Substitutions in a nanobody against a SEC-C domain-containing protein

The target is a SEC-C domain-containing protein from Bacillota, possibly just one domain of it. Its binding site is mostly helical, with some loop residues.

Target sequence: MAIYNDWQNLVENLTEEQSDYFRREYYDKEEALYKVVLGMYPKPLEGRFDQLCDEYDFEPVMFCGFIDGINSSLKTPYEMKKIRINSRLKFELDYEALYYNMLEAKADWLYNLPEWDAILSSEQRRAIVRKRNEEKRAVSTKIDRNAPCPCGSGKKYKKCCGANV

Starting nanobody: QVQLQESGGGLVQAGGSLRLSCAVSGSVSRIIAMGWYRQAPGKQREFVASITSRGNIKYRDSVKGRFTISRDNAKNTVYLQMNSLKPEDTAVYYCNARDYRGGPGFRIDVYWGQGTQVTVSS

Folding the sequences together gives this model.
């Protein structure tokens, strides 16, 4: 059976109130596991799905959520629907992509982890921040001048954030 | 950058029908649910109907049997067919969409439309 379907069901049916509670519970387990993953640098965390769940105190559905989250930062992403409780996993990471993805998620509890110090220098991390900021600025300059301003003011871009362009 | 645009509102006689549409445009990752809410003047916004990407549907009790929600997944568009309309259905109807943004520290972004007026005259 595809555990990923259970994760999708869980996420799709959360109420706003349940979402806040669930995210807090999930984030604590996620942070703890990222400390392990980063602390093992450069060795990848690996093992069977069910054994990793037991070792790191994850329910299978939540661990599937963790894999879904780290997937875009793996050198070779998994097909989520093929993951089973007996699947063998190996988290071979692109660490710059992982840091970038943590910034994109605004996950300061993750990208501020001290374990990063042994993986990416301060200069490397600042470069990733600059790259992200440049990409956001480039998207902003492609905005139709007559479109609603992305700041949420309700004004046209040309009469708000784009007035001095 | 994500925008929801409602359409299909208007003035209708009691007992009549309207079909609302809501289309999502812009950069989304994966829309996992869409729904309709309504707000009459001086009242709080209330839930009307929702549909998930897997097809699970919910309705407010007062609209069951009269309203039908449906979704075109290929177009990221949700519809609300409103039959047997009553004056108490008069409200601004808002659609929303829940966008699952996977990644470390996953999140679900909620986007709202600007609303479309539905007026049911007696």
């Amino acid at each position: 059976m595809a555990i990923y379907n259970d994760w999708q069901n869980l996420v799709e049916n959360l109420t706003e109130e349940q979402s806040d509670y669930f995210r807090r519970e999930y984030y604590d387990k996620e942070e703890a596991l990222y400390k392990v993953v980063l602390g093992m640098y450069p060795k990848p965390l690996e093992g069977r799905f069910d054994q990793l769940c037991d070792e790191y105190d994850f329910e299978p559905v939540m661990f599937c959520g963790f894999i879904d989250g780290i997937n875009s930062s793996l050198k070779t992403p998994y097909e989520m629907k093929k993951i089973r409780i007996n699947s063998r996993l190996k988290f071979e990471l692109d660490y710059e992509a992982l840091y970038y993805n943590m910034l994109e998620a605004k996950a300061d509890w993750l990208y501020n982890l001290p374990e990063w110090d042994a993986i990416l220098s301060s200069e490397q991390r600042r470069a990733i921040v600059r790259k992200r900021n440049e990409e956001k600025r480039a998207v902003s300059t492609k905005i139709d001048r007559n479109a609603p301003c992305p700041c949420g003011s309700g004004k046209k871009y040309k009469k708000c954030c784009g007035a001095n362009v | 950058q994500v925008q929801l645009q409602e359409s299909g509102g208007g003035l209708v006689q009691a007992g009549g029908s309207l079909r609302l549409s809501c289309a999502v445009s812009g950069s989304v990752s994966r829309i996992i649910a869409m729904g309709w809410y309504r707000q009459a003047p001086g009242k709080q916004r209330e839930f009307v109907a929702s549909i998930t990407s897997r097809g699970n549907i919910k309705y407010r009790d007062s609209v069951k049997g009269r309203f039908t929600i449906s979704r075109d997944n290929a177009k990221n568009t949700v519809y609300l067919q409103m039959n047997s309309l009553k004056p108490e259905d008069t409200a601004v109807y808002y659609c929303n969409a829940r966008d699952y943004r996977g990644g470390p520290g996953f999140r679900i972004d909620v986007y709202w439309g600007q609303g479309t007026q539905v007026t049911v005259s007696s």

All structures and outcomes here are model predictions, untested by experiment. Numbering is sequential along each chain, with no antibody scheme. Each trial makes substitutions in the template, the best nanobody so far, which changes only where stated.

1. Problem: Is the I32->K/F106->W/R107->L variant predicted to bind more tightly than the template? Solution: No; predicted binding is weaker. The pose shifts, and L107 takes over the target patch of W7, F22 and Y26, which F106 had occupied from CDR3. W106 moves to target E104 and A105, while K32 in CDR1 loses target V11. Leucine may be a poor stand-in among these aromatic rings.

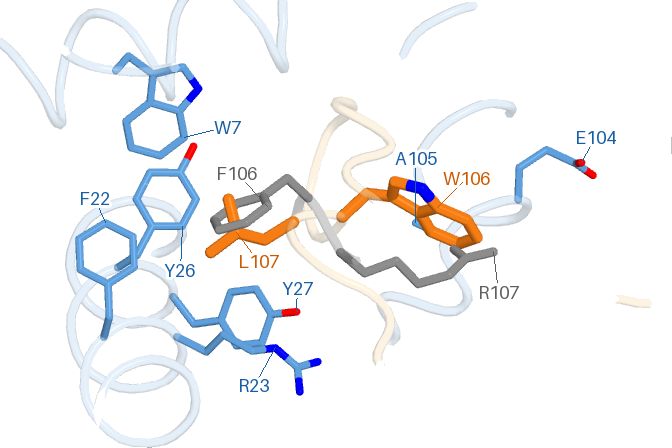
F106->W/R107->L near target W7, F22, Y26 and E104, with old side chains gray, new ones orange and target residues blue. Here and below, any dashes link polar atoms that lie close in one sampled model; the discussion ignores those that don't recur across predictions.

2. Problem: Would P104->F help or hurt the modelled interaction? Solution: Hurt, and badly. The CDR3 proline rests against target Y34, N101 and M102. The variant cannot be placed reliably, so contacts offer no explanation.

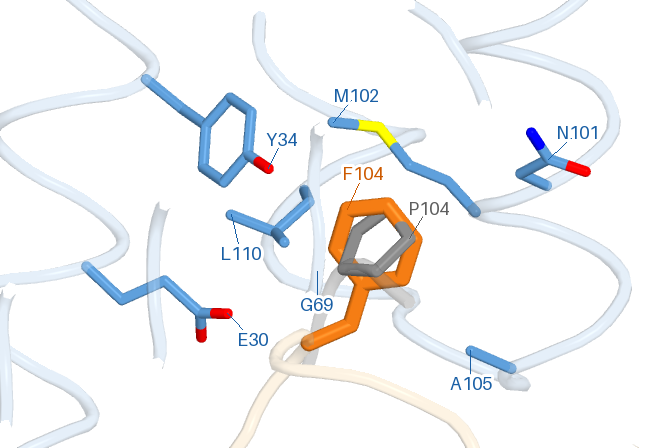
P104->F near target Y34, N101 and M102.

3. Problem: What happens to predicted binding when the nanobody carries I32->V/P104->F? Solution: It probably deteriorates. F104 keeps the proline's partners and adds target G69, L98, A105 and L110, so the ring can fit. However, V32 loses target V11, and F106 loses its backbone hydrogen bond to target Y27, perhaps because the loop adjusts poorly.

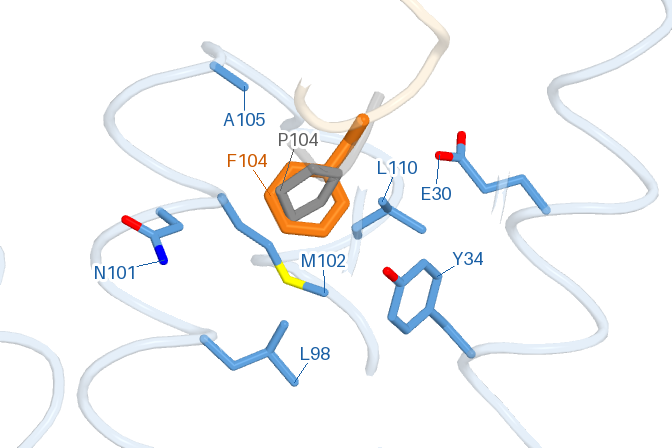
P104->F near target Y34, L98, M102 and L110.

4. Problem: Does G102->P improve predicted recognition of the target? Solution: Yes, it improves. The CDR3 glycine has no lasting contact, whereas proline lies against target D68 and may also stiffen the loop in a useful shape. This variant becomes the template.

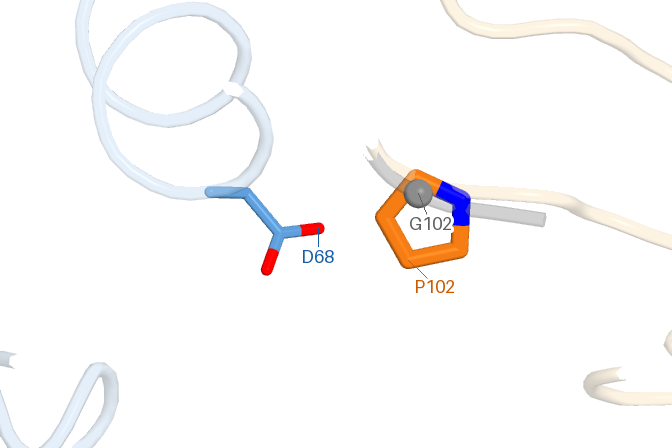
G102->P beside target D68.

5. Problem: Is the Y100->W/P102->A/G105->R variant expected to bind worse? Solution: Yes, the prediction is worse. In CDR3, W100 lacks the tyrosine's hydrogen bonds to target W7 and D68, and A102 only grazes D68. R105 gains packing on target Y27, A107 and W109, but apparently too little to compensate.

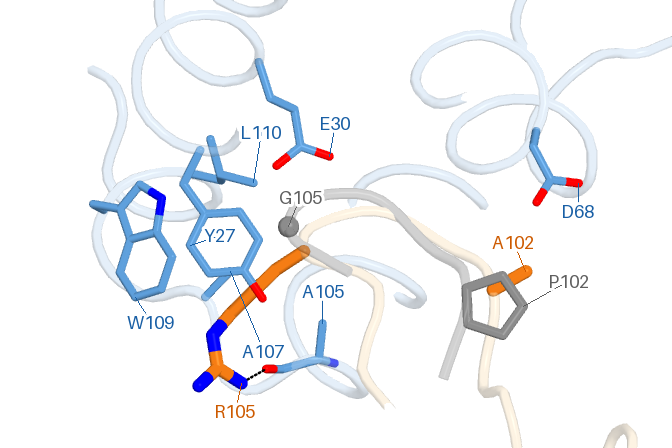
G105->R/P102->A near target Y27, D68 and W109.

6. Problem: Tell me if I32->L/P104->H/F106->Y compromises predicted binding. Solution: Yes, severely. No dependable pose emerges. P104 and F106 both sit on largely nonpolar target surfaces, where added polar groups may be costly, but no single substitution can be blamed.

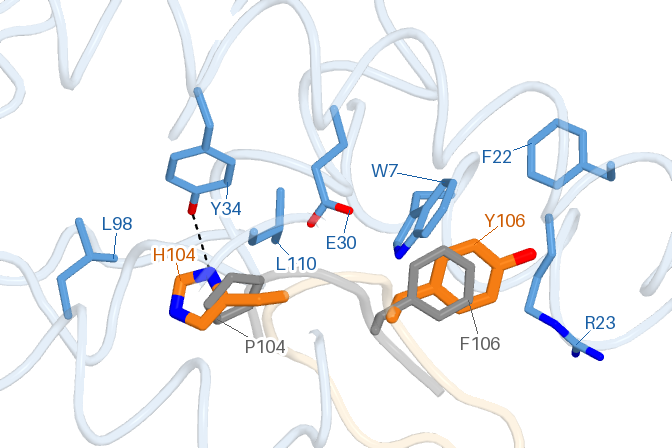
P104->H/F106->Y near target W7, F22, Y34 and L98.

7. Problem: Is the G103->A/P104->F/G105->Q variant predicted to bind more tightly than the template? Solution: Yes, it is. A103 settles against target G69, which glycine only brushed. F104 extends the proline's contacts to target L98, A105, A107 and L110, and its backbone hydrogen-bonds to target E30. Q105 keeps the glycine's backbone bond to E30 and adds packing on target Y27 and W109. Since P104->F fared poorly earlier, the ring probably depends on its new neighbours, possibly including P102. All three substitutions enter the template.

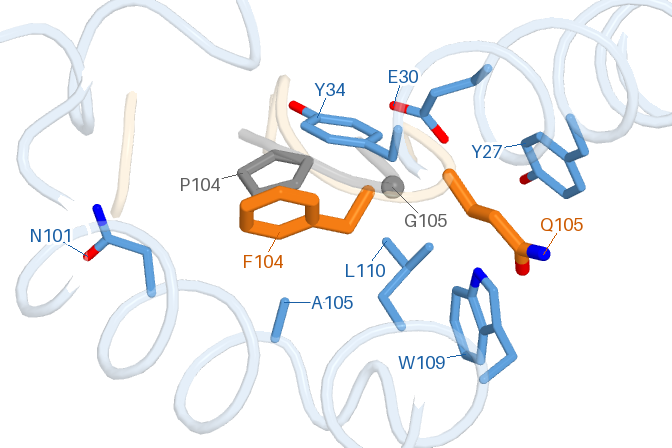
P104->F/G105->Q near target Y27, E30, Y34 and W109.

8. Problem: Would R30->G/R98->S help or hurt the modelled interaction? Solution: Hurt. R30 in CDR1 hydrogen-bonds to target Y4 and forms a salt bridge with target D68, while R98 in CDR3 only skims the target. Neither replacement holds a contact. Losing R30 looks the likelier cause, though it is not tested alone.

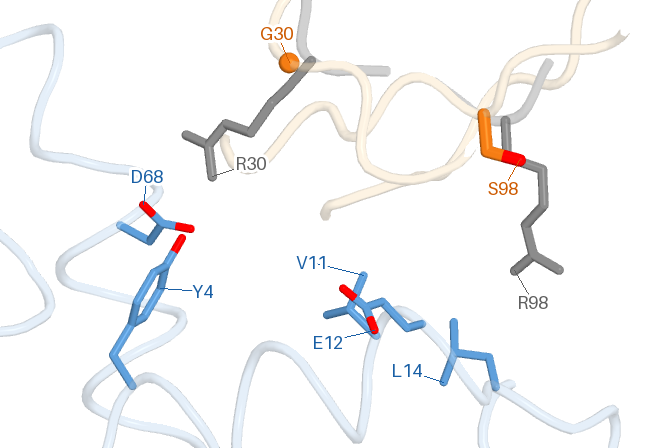
R30->G/R98->S near target Y4, E12 and D68.

9. Problem: What happens to predicted binding when the nanobody carries R54->A/P102->Q? Solution: It probably deteriorates sharply. In CDR2, alanine gives up the arginine's packing on target Q8, hydrogen bond to N9 and salt bridge with E12. Q102 adds hydrogen bonds to target Y26 and the G65 backbone, but A103 leaves target G69 and F104 loses its backbone bond. Lost charge pairing and a looser loop could both contribute.

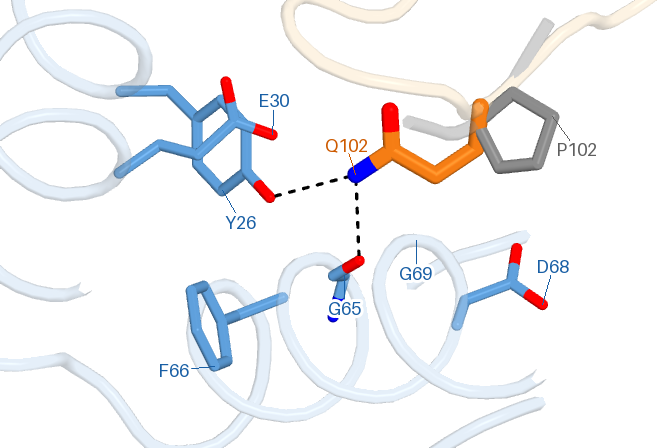
P102->Q near target Y26, G65 and D68.

10. Problem: Does I32->V improve predicted recognition of the target? Solution: No; it is essentially unaffected. Either side chain rests on target E12, so isoleucine's extra carbon seems dispensable. R98 gains hydrogen bonds to the target backbone at E12 and L14, without evident benefit.

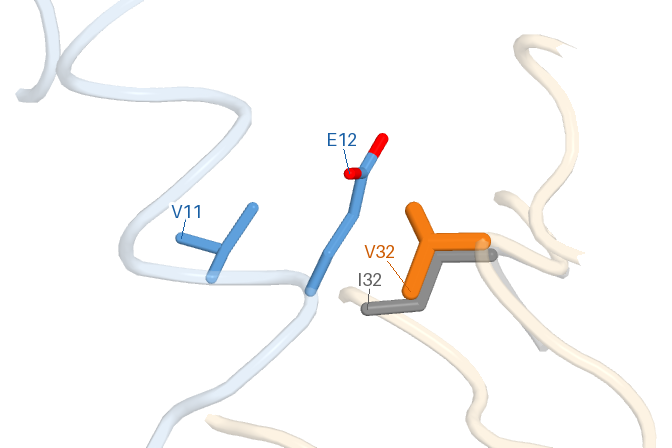
I32->V beside target V11 and E12.

11. Problem: Is the F104->R/F106->I variant expected to bind worse? Solution: Yes, the prediction is far worse, with no trustworthy pose. Both rings are removed from their target patches, around Y34 and around W7. A charged chain and a smaller branched one presumably fill these poorly, though their effects cannot be separated.

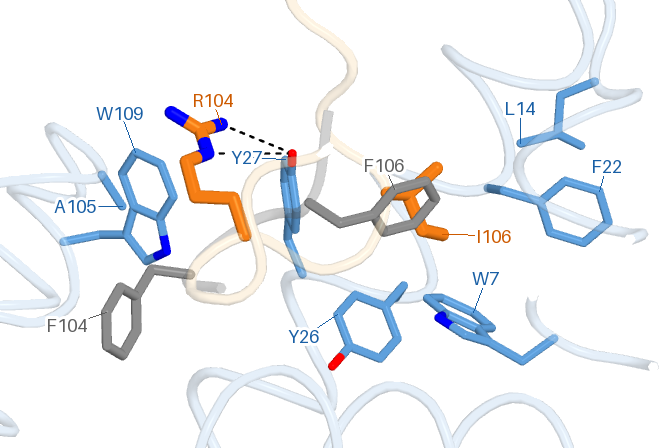
F104->R/F106->I near target W7, F22, Y26 and W109.

12. Problem: Tell me if F106->H compromises predicted binding. Solution: Yes, greatly. Histidine keeps target W7 and Y26 but leaves L14, F22 and R23, hydrogen-bonding instead to Y26 and the G65 backbone. Nanobody Y100 also loses its bond to target D68. The smaller, polar ring seems to trade away nonpolar packing and unsettle the loop.

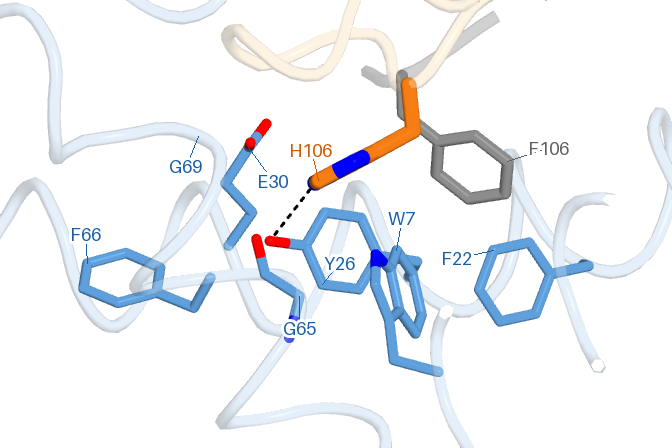
F106->H near target W7, F22, Y26 and G65.

13. Problem: Is the I32->V/V110->D variant predicted to bind more tightly than the template? Solution: Yes, it is. V32 still rests on target E12, and neither valine nor aspartate at CDR3 position 110 makes a lasting target contact. R98 gains packing on target E12 and hydrogen bonds to the V11 and E12 backbone. Because I32->V alone was neutral, V110->D or the pairing seems responsible, perhaps by positioning R98. Both join the template.

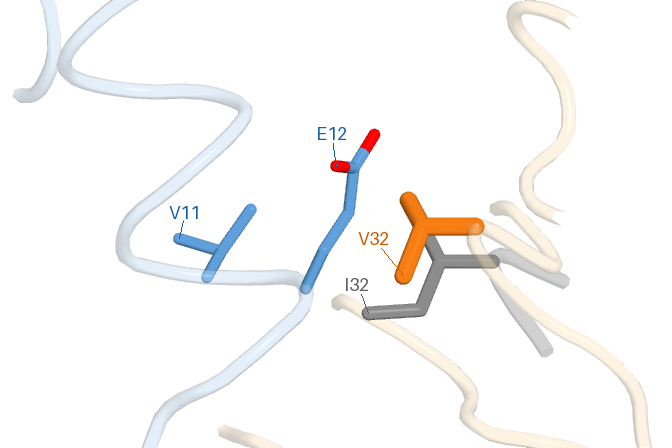
I32->V beside target V11 and E12.

14. Problem: Would R98->N/F104->L/I108->N help or hurt the modelled interaction? Solution: Hurt, heavily, leaving no reliable pose. In the template, R98 bonds to the target backbone, F104 covers the patch around target Y34, and I108 in CDR3 leans on target V11. Shorter reach, lost bulk or added polarity could each matter.

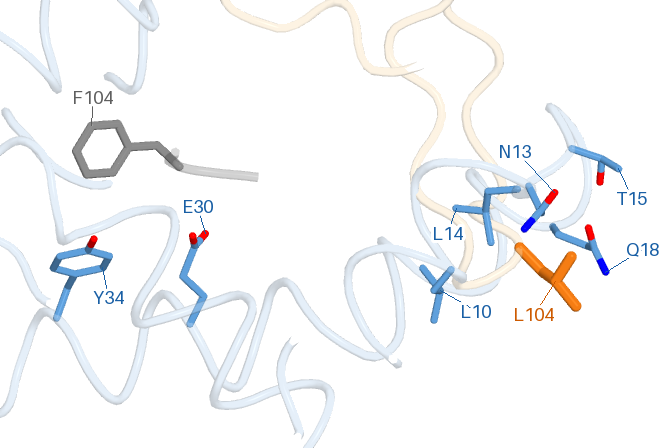
F104->L overlaid on the template's pose, with target L14, E30 and Y34.

15. Problem: What happens to predicted binding when the nanobody carries Y100->H/A103->T? Solution: It probably deteriorates. H100 touches target W7 and V11 but lacks the tyrosine's hydrogen bonds to W7 and D68, suggesting that the hydroxyl matters. T103 keeps the alanine's contact with target G69. R30 also loses its bond to target Y4, and F104 its bond to target E30.

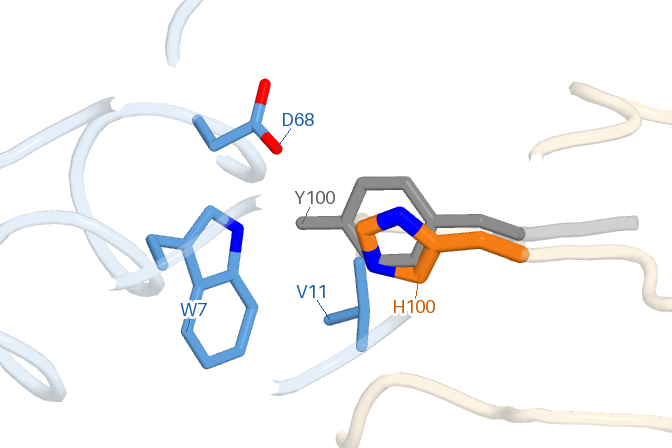
Y100->H near target W7, V11 and D68.

16. Problem: Does F106->S improve predicted recognition of the target? Solution: No, it worsens greatly. Serine makes a backbone hydrogen bond to target Y27 but gives up the ring's packing on W7, L14, F22 and Y26. As with histidine, polar bonding seems unable to replace that nonpolar contact.

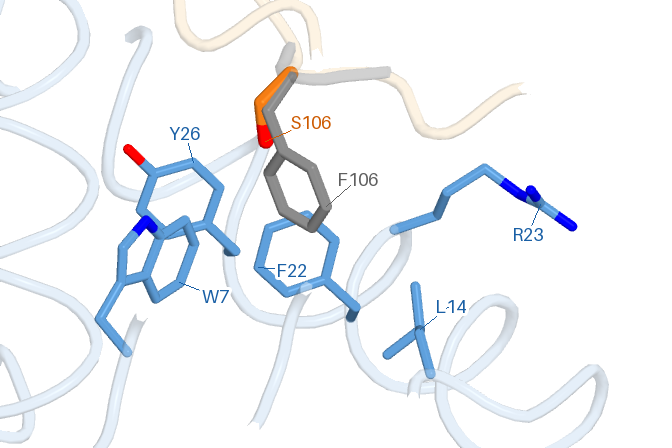
F106->S near target W7, L14, F22 and Y26.

The best design comes from trial 13 and carries I32->V/G102->P/G103->A/P104->F/G105->Q/V110->D. It is predicted to bind far better than the starting nanobody, with a confidently modelled interface.

Final nanobody: QVQLQESGGGLVQAGGSLRLSCAVSGSVSRIVAMGWYRQAPGKQREFVASITSRGNIKYRDSVKGRFTISRDNAKNTVYLQMNSLKPEDTAVYYCNARDYRPAFQFRIDDYWGQGTQVTVSS

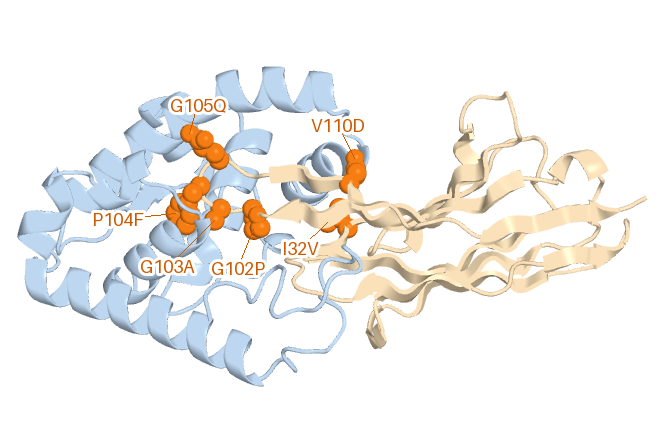
The final complex, with the target pale blue, the nanobody pale orange and side chains that differ from the start as orange spheres.

For this target, the predictions favor an interface carried mainly by CDR3. Nanobody position 106 prefers phenylalanine against target W7, L14, F22 and Y26. A second phenylalanine at 104 suits the patch around target Y34, L98 and M102, but is favored only in the company of P102, A103 and Q105. Around these rings, the predictions favor tyrosine at 100 bonding to target W7 and D68, arginines at 30 and 54 pairing with target D68 and E12, and arginine at 98 reaching the target backbone, though these were changed only in combinations. Valine suffices at 32, and aspartate at 110 appears to help indirectly. The changes to avoid are small or polar residues at 106, removing the arginines, and giving up the proline at 102.